How does a small helical protein hold on to a surface crowded with positive charge? This site on the swarming motility protein from Gorganvirus mixes long, flexible arginine and lysine side chains with aromatic rings and small polar groups, all of which a binder has to accommodate. Every structure and binding outcome here is computed, and none rests on a measured affinity.

The target sequence, which may be a single domain of the protein, is: MTIQSFRGEYRWLSNFFKCDVELWGQKFNTVENAYQSSKCDNMTDWLMMVNCNTPSEAKSKGRLISIRKDFDSIKLNIMYELLLQKFSDPYFKNKLIQTGNRLIIEGNRWGDTYWGMCNGVGDNHLGKLIMKIRTELIE

The starting minibinder, of 66 residues, is: MNAKTPEELIKLFEEFDKKYAGNKKKKVEEFPKFLKELTGLSTNGIIKSKEDAEDYLDEAAQILFP

Folding the sequences together gives this model.
């Protein structure tokens, strides 16, 4: 059975779900907080972003920062490194391995067709990275 | 604020978005109050569990700040 969204019983797949990750010497409580903070091109925005307490705060304040010019070229690798940390934790690793070979899709209603899929359209890069990590954790 | 159905909840998100159209800084400043009101108000009939409520609150951030 395909996992079609990161809601309910699959909420632990969401970037908004609490986990311990680190980026550039800073600890974060969710993948989303780290990812939004990685967009900064200056120290003032960085300090504001690392002080966000929730992923919702990070998401909203992330609309106010100056985004580094090379972000599009590095964002996939940043997301991969964060997800690898999340799913290397025994709790998340065990849950991910239990999904077997099921297809994992970040289905969404907010129009994200890069990281997920909306109305059957999208590249599902988030789901693809998670499935890639699932395979790597078994090997 | 008040919502009895998922459609009414989405309408509340749209009204917030429209209220602060053209003022990105103010929209961000007011968002925490909006979330608190959603959490503190009864949405009986559309939110069946604590987990479901958390999903809708996370969706608000993603819908309103794409």
């Amino acid at each position: 059975m395909t996992i079609q969204s990161f809601r309910g019983e699959y909420r632990w797949l969401s970037n908004f779900f609490k986990c311990d990750v680190e980026l550039w010497g800073q600890k974060f409580n969710t993948v989303e907080n780290a990812y939004q903070s990685s967009k900064c091109d200056n120290m003032t925005d960085w300090l504001m972003m690392v002080n966000c307490n929730t992923p919702s705060e990070a998401k909203s304040k992330g609309r106010l920062i100056s985004i580094r010019k090379d972000f599009d070229s590095i964002k996939l690798n940043i997301m991969y490194e964060l997800l690898l940390q999340k799913f290397s934790d025994p709790y998340f690793k065990n849950k991910l391995i239990q999904t077997g070979n099921r297809l994992i899709i970040e289905g969404n209603r907010w129009g994200d067709t890069y990281w997920g899929m909306c109305n059957g359209v999208g590249d599902n890069h988030l789901g693809k990275l998670i499935m890639k990590i699932r395979t790597e954790l078994i090997e | 604020m008040n919502a009895k159905t998922p459609e009414e909840l989405i309408k509340l998100f749209e009204e917030f978005d429209k209220k602060y159209a053209g003022n990105k800084k103010k929209k961000v400043e007011e968002f925490p109050k909006f979330l608190k009101e959603l959490t503190g108000l009864s949405t009986n009939g559309i939110i069946k569990s604590k987990e479901d409520a958390e999903d809708y609150l996370d969706e608000a951030a993603q819908i309103l700040f794409p």

Binder helix 3 supplies most of the starting interface. Its Glu54, Asp55 and Asp58 form salt bridges with target Arg11, its Glu59 pairs with target Arg7 and Arg109, and its Ala61 and Gln62 lie against target Phe16. Binder helix 2 and the loop residue Phe65 meet the target helix that carries Ser60, Arg63 and Leu64. This design serves as the first current lead, the reference against which a mutant is judged.

D52E+E59R is predicted to be strongly deleterious. Binder Asp52 has no stable partner, whereas Glu59 bridges target Arg7 and Arg109 and rests against Trp110. The mutant has no reliable bound pose. Placing an arginine between two target arginines probably turns attraction into repulsion, although this mutant alone cannot separate the two substitutions.

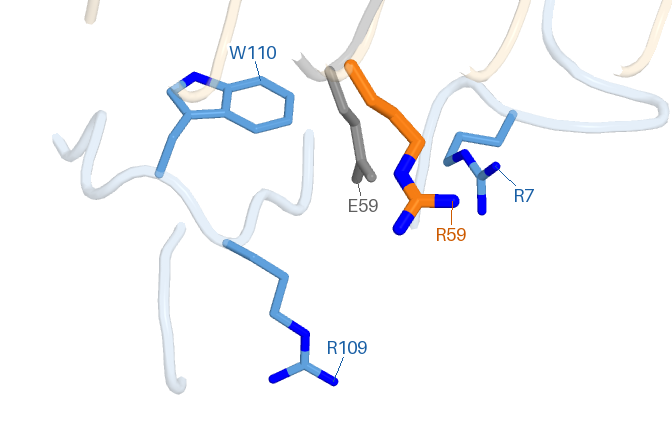
E59R is shown with target Arg7, Arg109 and Trp110, with the old side chain in gray, the new one in orange and the target's residues in blue. These views use one predicted model apiece and draw its polar contacts as dashes; the text goes by what most predictions agree on, which may be fewer bonds.

With D52L+E59R+Q62I, predicted binding is greatly reduced. The same charge reversal now comes with the replacement of binder Gln62, which lies against target Phe16 and Trp110. The branched isoleucine may fit those rings poorly, but the modelled complex is too uncertain to show new contacts.

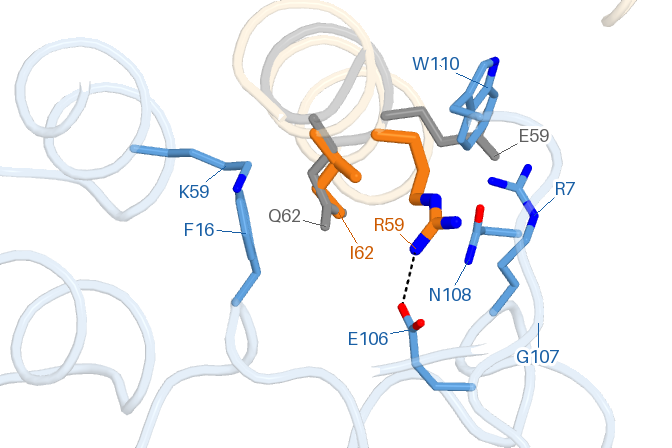
E59R and Q62I appear among target residues including Arg7, Phe16, Lys59 and Trp110.

The mutant D52A+Y56D also has much lower predicted binding. Its placement becomes uncertain, and the old contacts do little to explain why: binder Asp52 has no lasting contact, and Tyr56 only grazes target Arg7. One possibility is that aspartate, a poor helix former, unsettles helix 3 when it replaces the large aromatic ring.

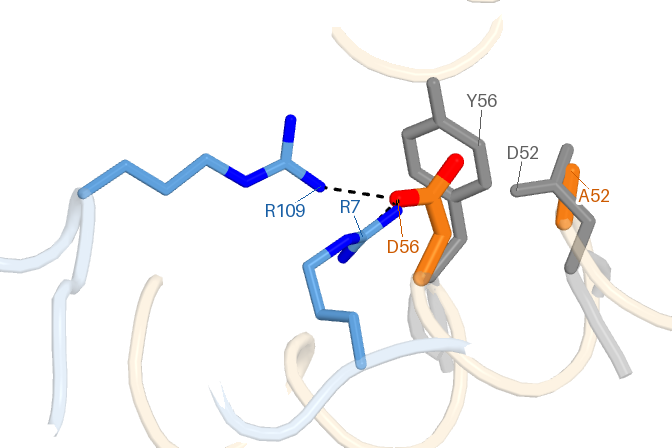
Y56D and D52A are drawn with target Arg7 and Arg109.

K24F+D58E is predicted to be highly deleterious. In the current lead, binder Lys24 lies along target Arg63 and Leu64, while binder Asp58 pairs with target Arg11 and touches Phe16. Glutamate keeps the charge but carries it one methylene farther out, and phenylalanine puts a rigid ring in place of a flexible chain. Either could explain why no dependable pose emerges.

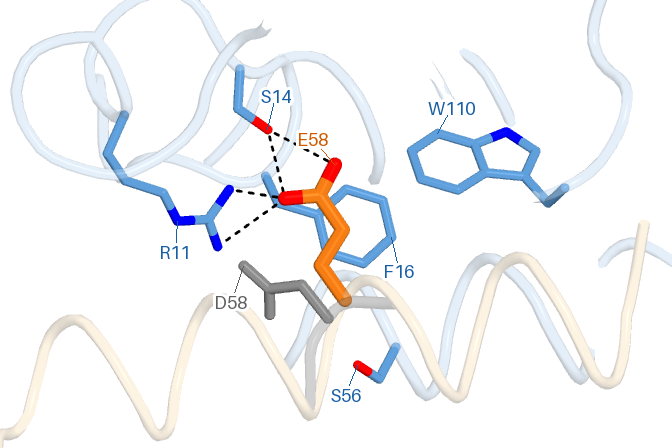
D58E is shown with target Arg11, Ser14, Phe16, Ser56 and Trp110.

For I10S+K24Q+A61Y, predicted binding is sharply reduced. Binder Ile10 only brushes target Arg109, but binder Ala61 sits among target Phe16, Ser56 and Lys59, where a tyrosine may well be too large. The contact of binder Lys24 with the target helix is also at stake, and without a clear pose the effects cannot be separated.

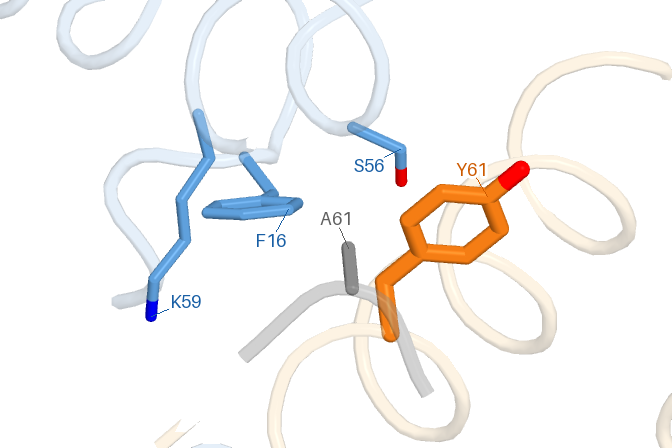
A61Y is drawn beside target Phe16, Ser56 and Lys59.

K24M+Q62F+F65W greatly reduces predicted binding. All three binder positions touch the target in the current lead, with Phe65 spread over target Lys59, Ser60 and Arg63. The mutant cannot be placed with confidence. Larger side chains at 62 and 65 offer more surface to bury, but they may not fit the shape available.

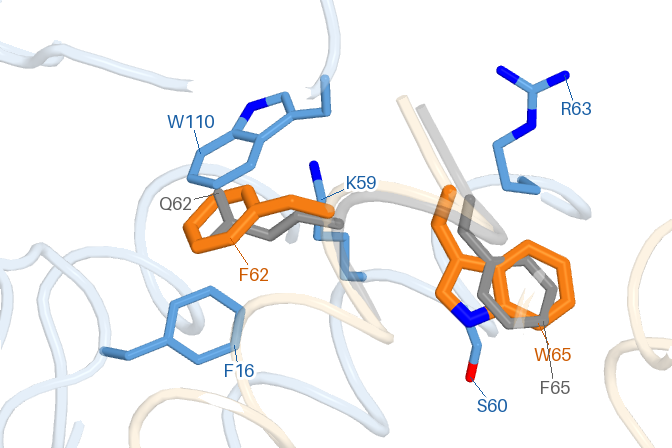
F65W and Q62F appear with target Phe16, Lys59, Ser60, Arg63 and Trp110.

The combination K24R+V28I+E59L is predicted to be strongly deleterious. The first two substitutions are conservative, though they add bulk where binder helix 2 meets target Leu64 and its neighbors. Leucine at binder position 59 cannot form the salt bridges to target Arg7 and Arg109, which is a plausible, though not isolated, reason for the loss of a defined pose.

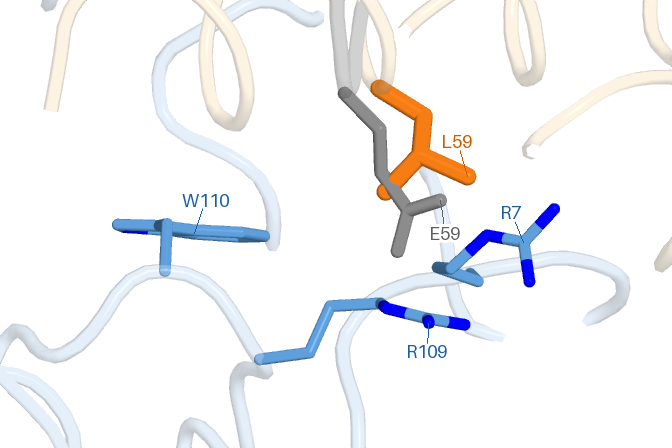
E59L is shown with target Arg7, Arg109 and Trp110.

E59R on its own is predicted to be deleterious. Binder Arg59 rests against target Arg7, bringing like charges together, and both of the glutamate's salt bridges are gone. The effect spreads along helix 3: binder Asp55 loses its hydrogen bond to the backbone of target Gly8, and binder Ile63 leaves target Arg109. This suggests that the acid helps seat the whole helix.

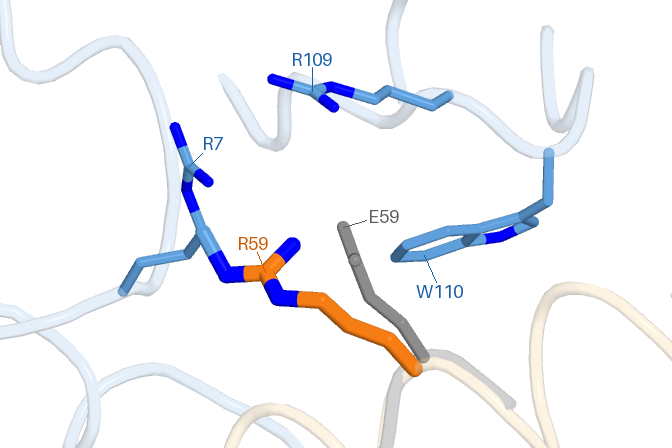
The single substitution E59R is drawn with target Arg7, Arg109 and Trp110.

With F31N+L57F+E59V, predicted binding falls steeply. In the current lead, binder Phe31 contacts target Ser60, and binder Leu57 just reaches target Ser56. No trustworthy pose remains. Valine removes the acid at binder position 59, which fits the earlier losses there, but the other substitutions may contribute.

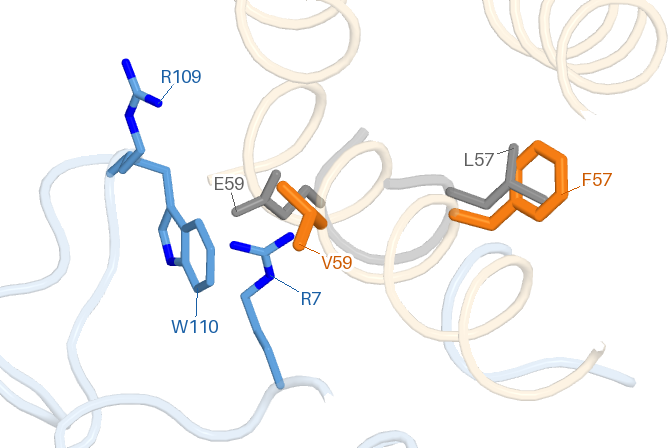
E59V and L57F are shown with target Arg7, Arg109 and Trp110.

A61E is predicted to be severely deleterious. The methyl group of binder Ala61 fits against target Phe16, Ser56 and Lys59, and the glutamate mutant finds no convincing pose. Even with a lysine nearby, the space appears too tight for a long, charged side chain.

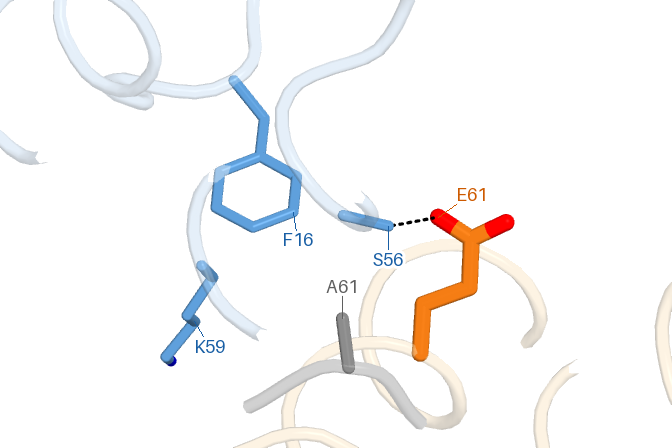
A61E appears with target Phe16, Ser56 and Lys59.

With I10D+Q62R, predicted binding is improved. Binder Asp10 forms a salt bridge with target Arg109, which isoleucine only skims. Binder Arg62 keeps the contacts with target Phe16 and Trp110 and adds a hydrogen bond to Ser14, as suits a flat guanidinium group that can both lie against rings and donate hydrogen bonds. Binder Glu59 and Ile63 lose their packing against target Arg109, although the Glu59 salt bridge persists. Either substitution could supply the gain, and both are carried forward in the current lead.

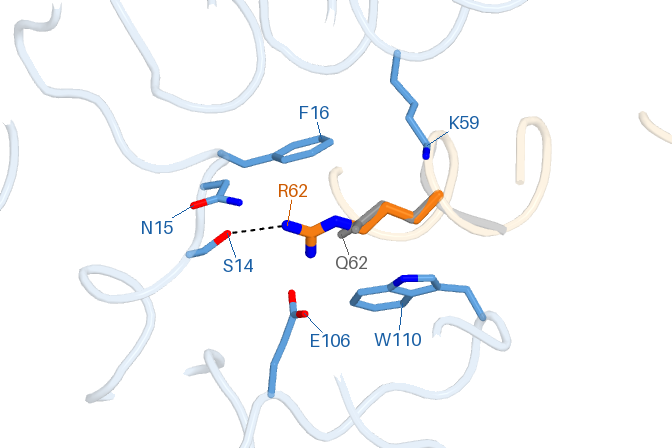
Q62R is drawn among target residues including Ser14, Phe16 and Trp110.

A61G greatly reduces predicted binding relative to this new lead. Glycine removes the methyl group that touches target Phe16, Ser56 and Lys59, and the pose becomes unreliable. Lost packing and a more flexible helix are both plausible causes. Taken with the glutamate and tyrosine mutants, this suggests that binder position 61 needs a side chain, but a very small one.

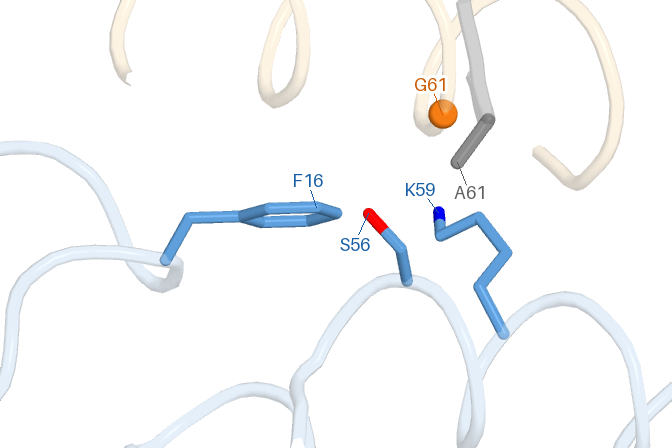
A61G is shown beside target Phe16, Ser56 and Lys59.

D10Y+D55Y+E59A is predicted to be strongly deleterious. It removes binder acids that pair with target Arg109, Arg11 and Arg7, including the Asp55 side chain that hydrogen-bonds to the backbone of target Gly8. The mutant has no well-defined pose, probably because so much charge pairing disappears at once.

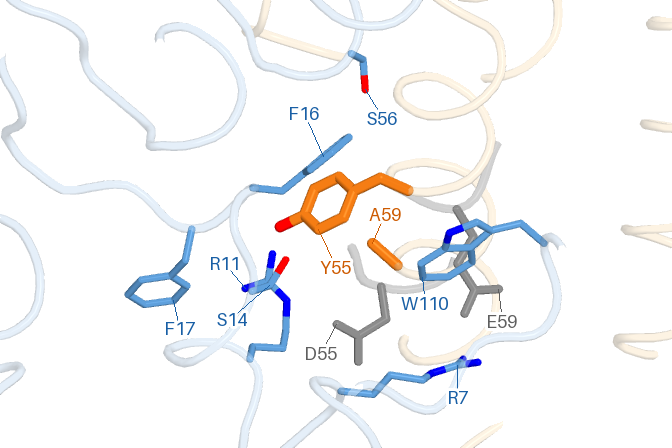
D55Y and E59A are laid onto the earlier design's pose, with target residues including Arg7, Arg11, Phe16 and Trp110.

T39E is predicted to be beneficial and joins the current lead. Neither threonine nor glutamate at this helix 2 position makes steady contact with the target, though binder Glu59 regains its packing against target Arg109. The effect seems indirect, perhaps through a steadier helix or a more negative binder facing a positive site.

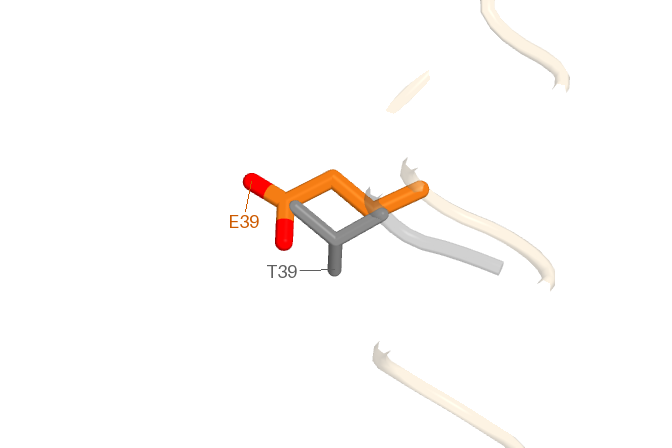
T39E is shown with no target residue close enough to be drawn.

F65V is predicted to be highly deleterious. In the current lead, binder Phe65 lies against target Ser60 and Arg63, and its backbone hydrogen-bonds to target Lys59. The valine mutant settles into no reliable pose. Its short, branched side chain probably cannot cover the same surface, so hydrophobic character alone seems insufficient at this loop position.

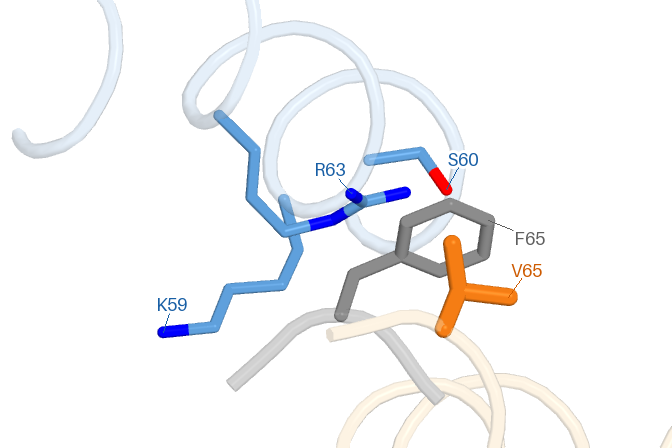
F65V is drawn with target Lys59, Ser60 and Arg63.

For S42L+I47V+D52E, predicted binding is improved, and the mutant becomes the current lead. None of these binder positions, in helix 2, the following loop and helix 3 respectively, holds a target contact before or after. Binder Lys24 even loses a hydrogen bond to the backbone of target Arg63, so the contacts do not explain the gain. D52E, seen earlier alongside E59R, is evidently tolerated in this combination.

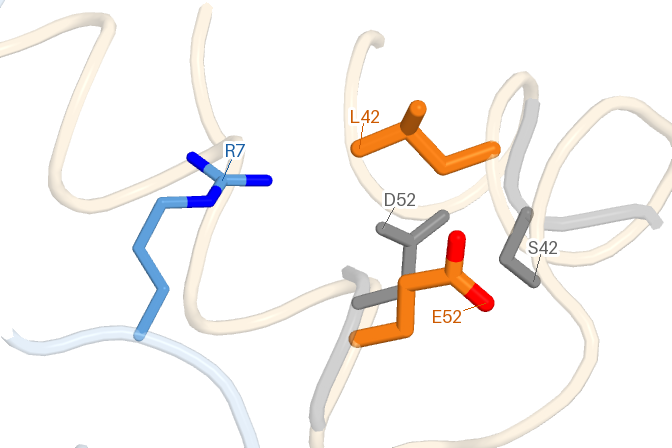
D52E and S42L are shown with target Arg7.

With K24R+E59Q+F65T, predicted binding is sharply reduced. In the current lead, binder Lys24 rests on target Arg63 and Leu64, binder Glu59 pairs with target Arg7 and Arg109, and binder Phe65 covers target Lys59, Ser60 and Arg63. The mutant's placement is too uncertain to reveal new contacts. Glutamine keeps the shape of glutamate without its charge, and threonine lacks the ring. Both echo earlier losses, though no single substitution can be assigned the effect.

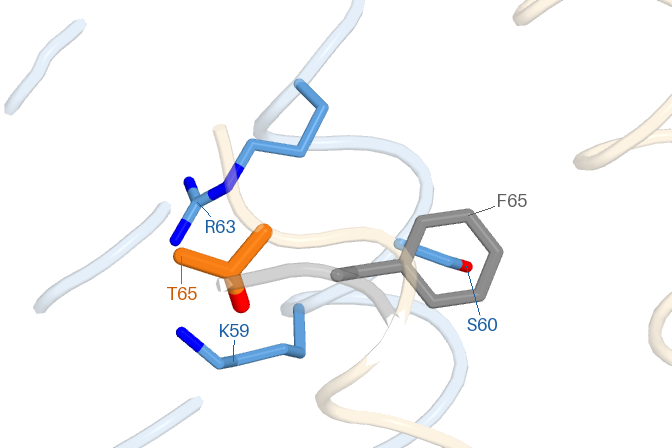
F65T is laid onto the earlier design's pose, with target Lys59, Ser60 and Arg63.

The best design overall carries I10D+T39E+S42L+I47V+D52E+Q62R. Its predicted binding is greatly improved over the start, and its interface is modelled with confidence. Its sequence is: MNAKTPEELDKLFEEFDKKYAGNKKKKVEEFPKFLKELEGLLTNGIVKSKEEAEDYLDEAARILFP

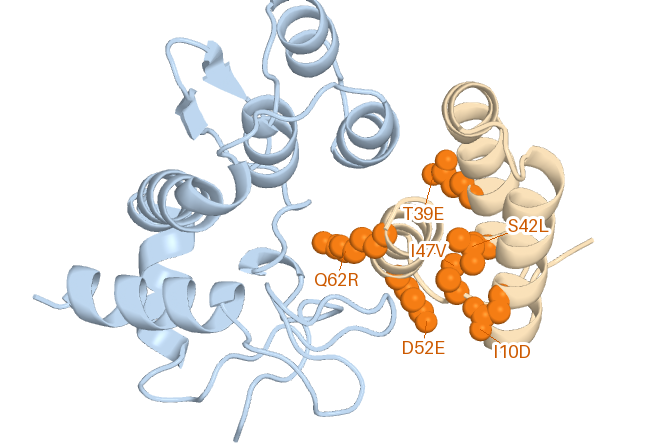
The whole final complex is shown with the target in pale blue, the binder in pale orange and the side chains that differ from the start as orange spheres.

The predictions favor a binder that meets this target's arginines with acids: binder Glu54, Asp55 and Asp58 around target Arg11, binder Glu59 between target Arg7 and Arg109, and binder Asp10 as a further partner for target Arg109. Beside this charged patch, shape appears to matter. The favored binder residues are a small alanine at 61 against target Phe16, a long hydrogen-bond donor such as arginine at 62 reaching target Ser14 past Phe16 and Trp110, and a phenylalanine at 65 across target Lys59, Ser60 and Arg63. Asp10 and Arg62 are supported only as a pair. Binder Lys24, Val28 and Phe31 complete the contact with the target helix, and substitutions outside the interface can also help. The predictions argue against a positive or uncharged residue at binder position 59, glycine or a large side chain at 61, and a small replacement for the ring at 65.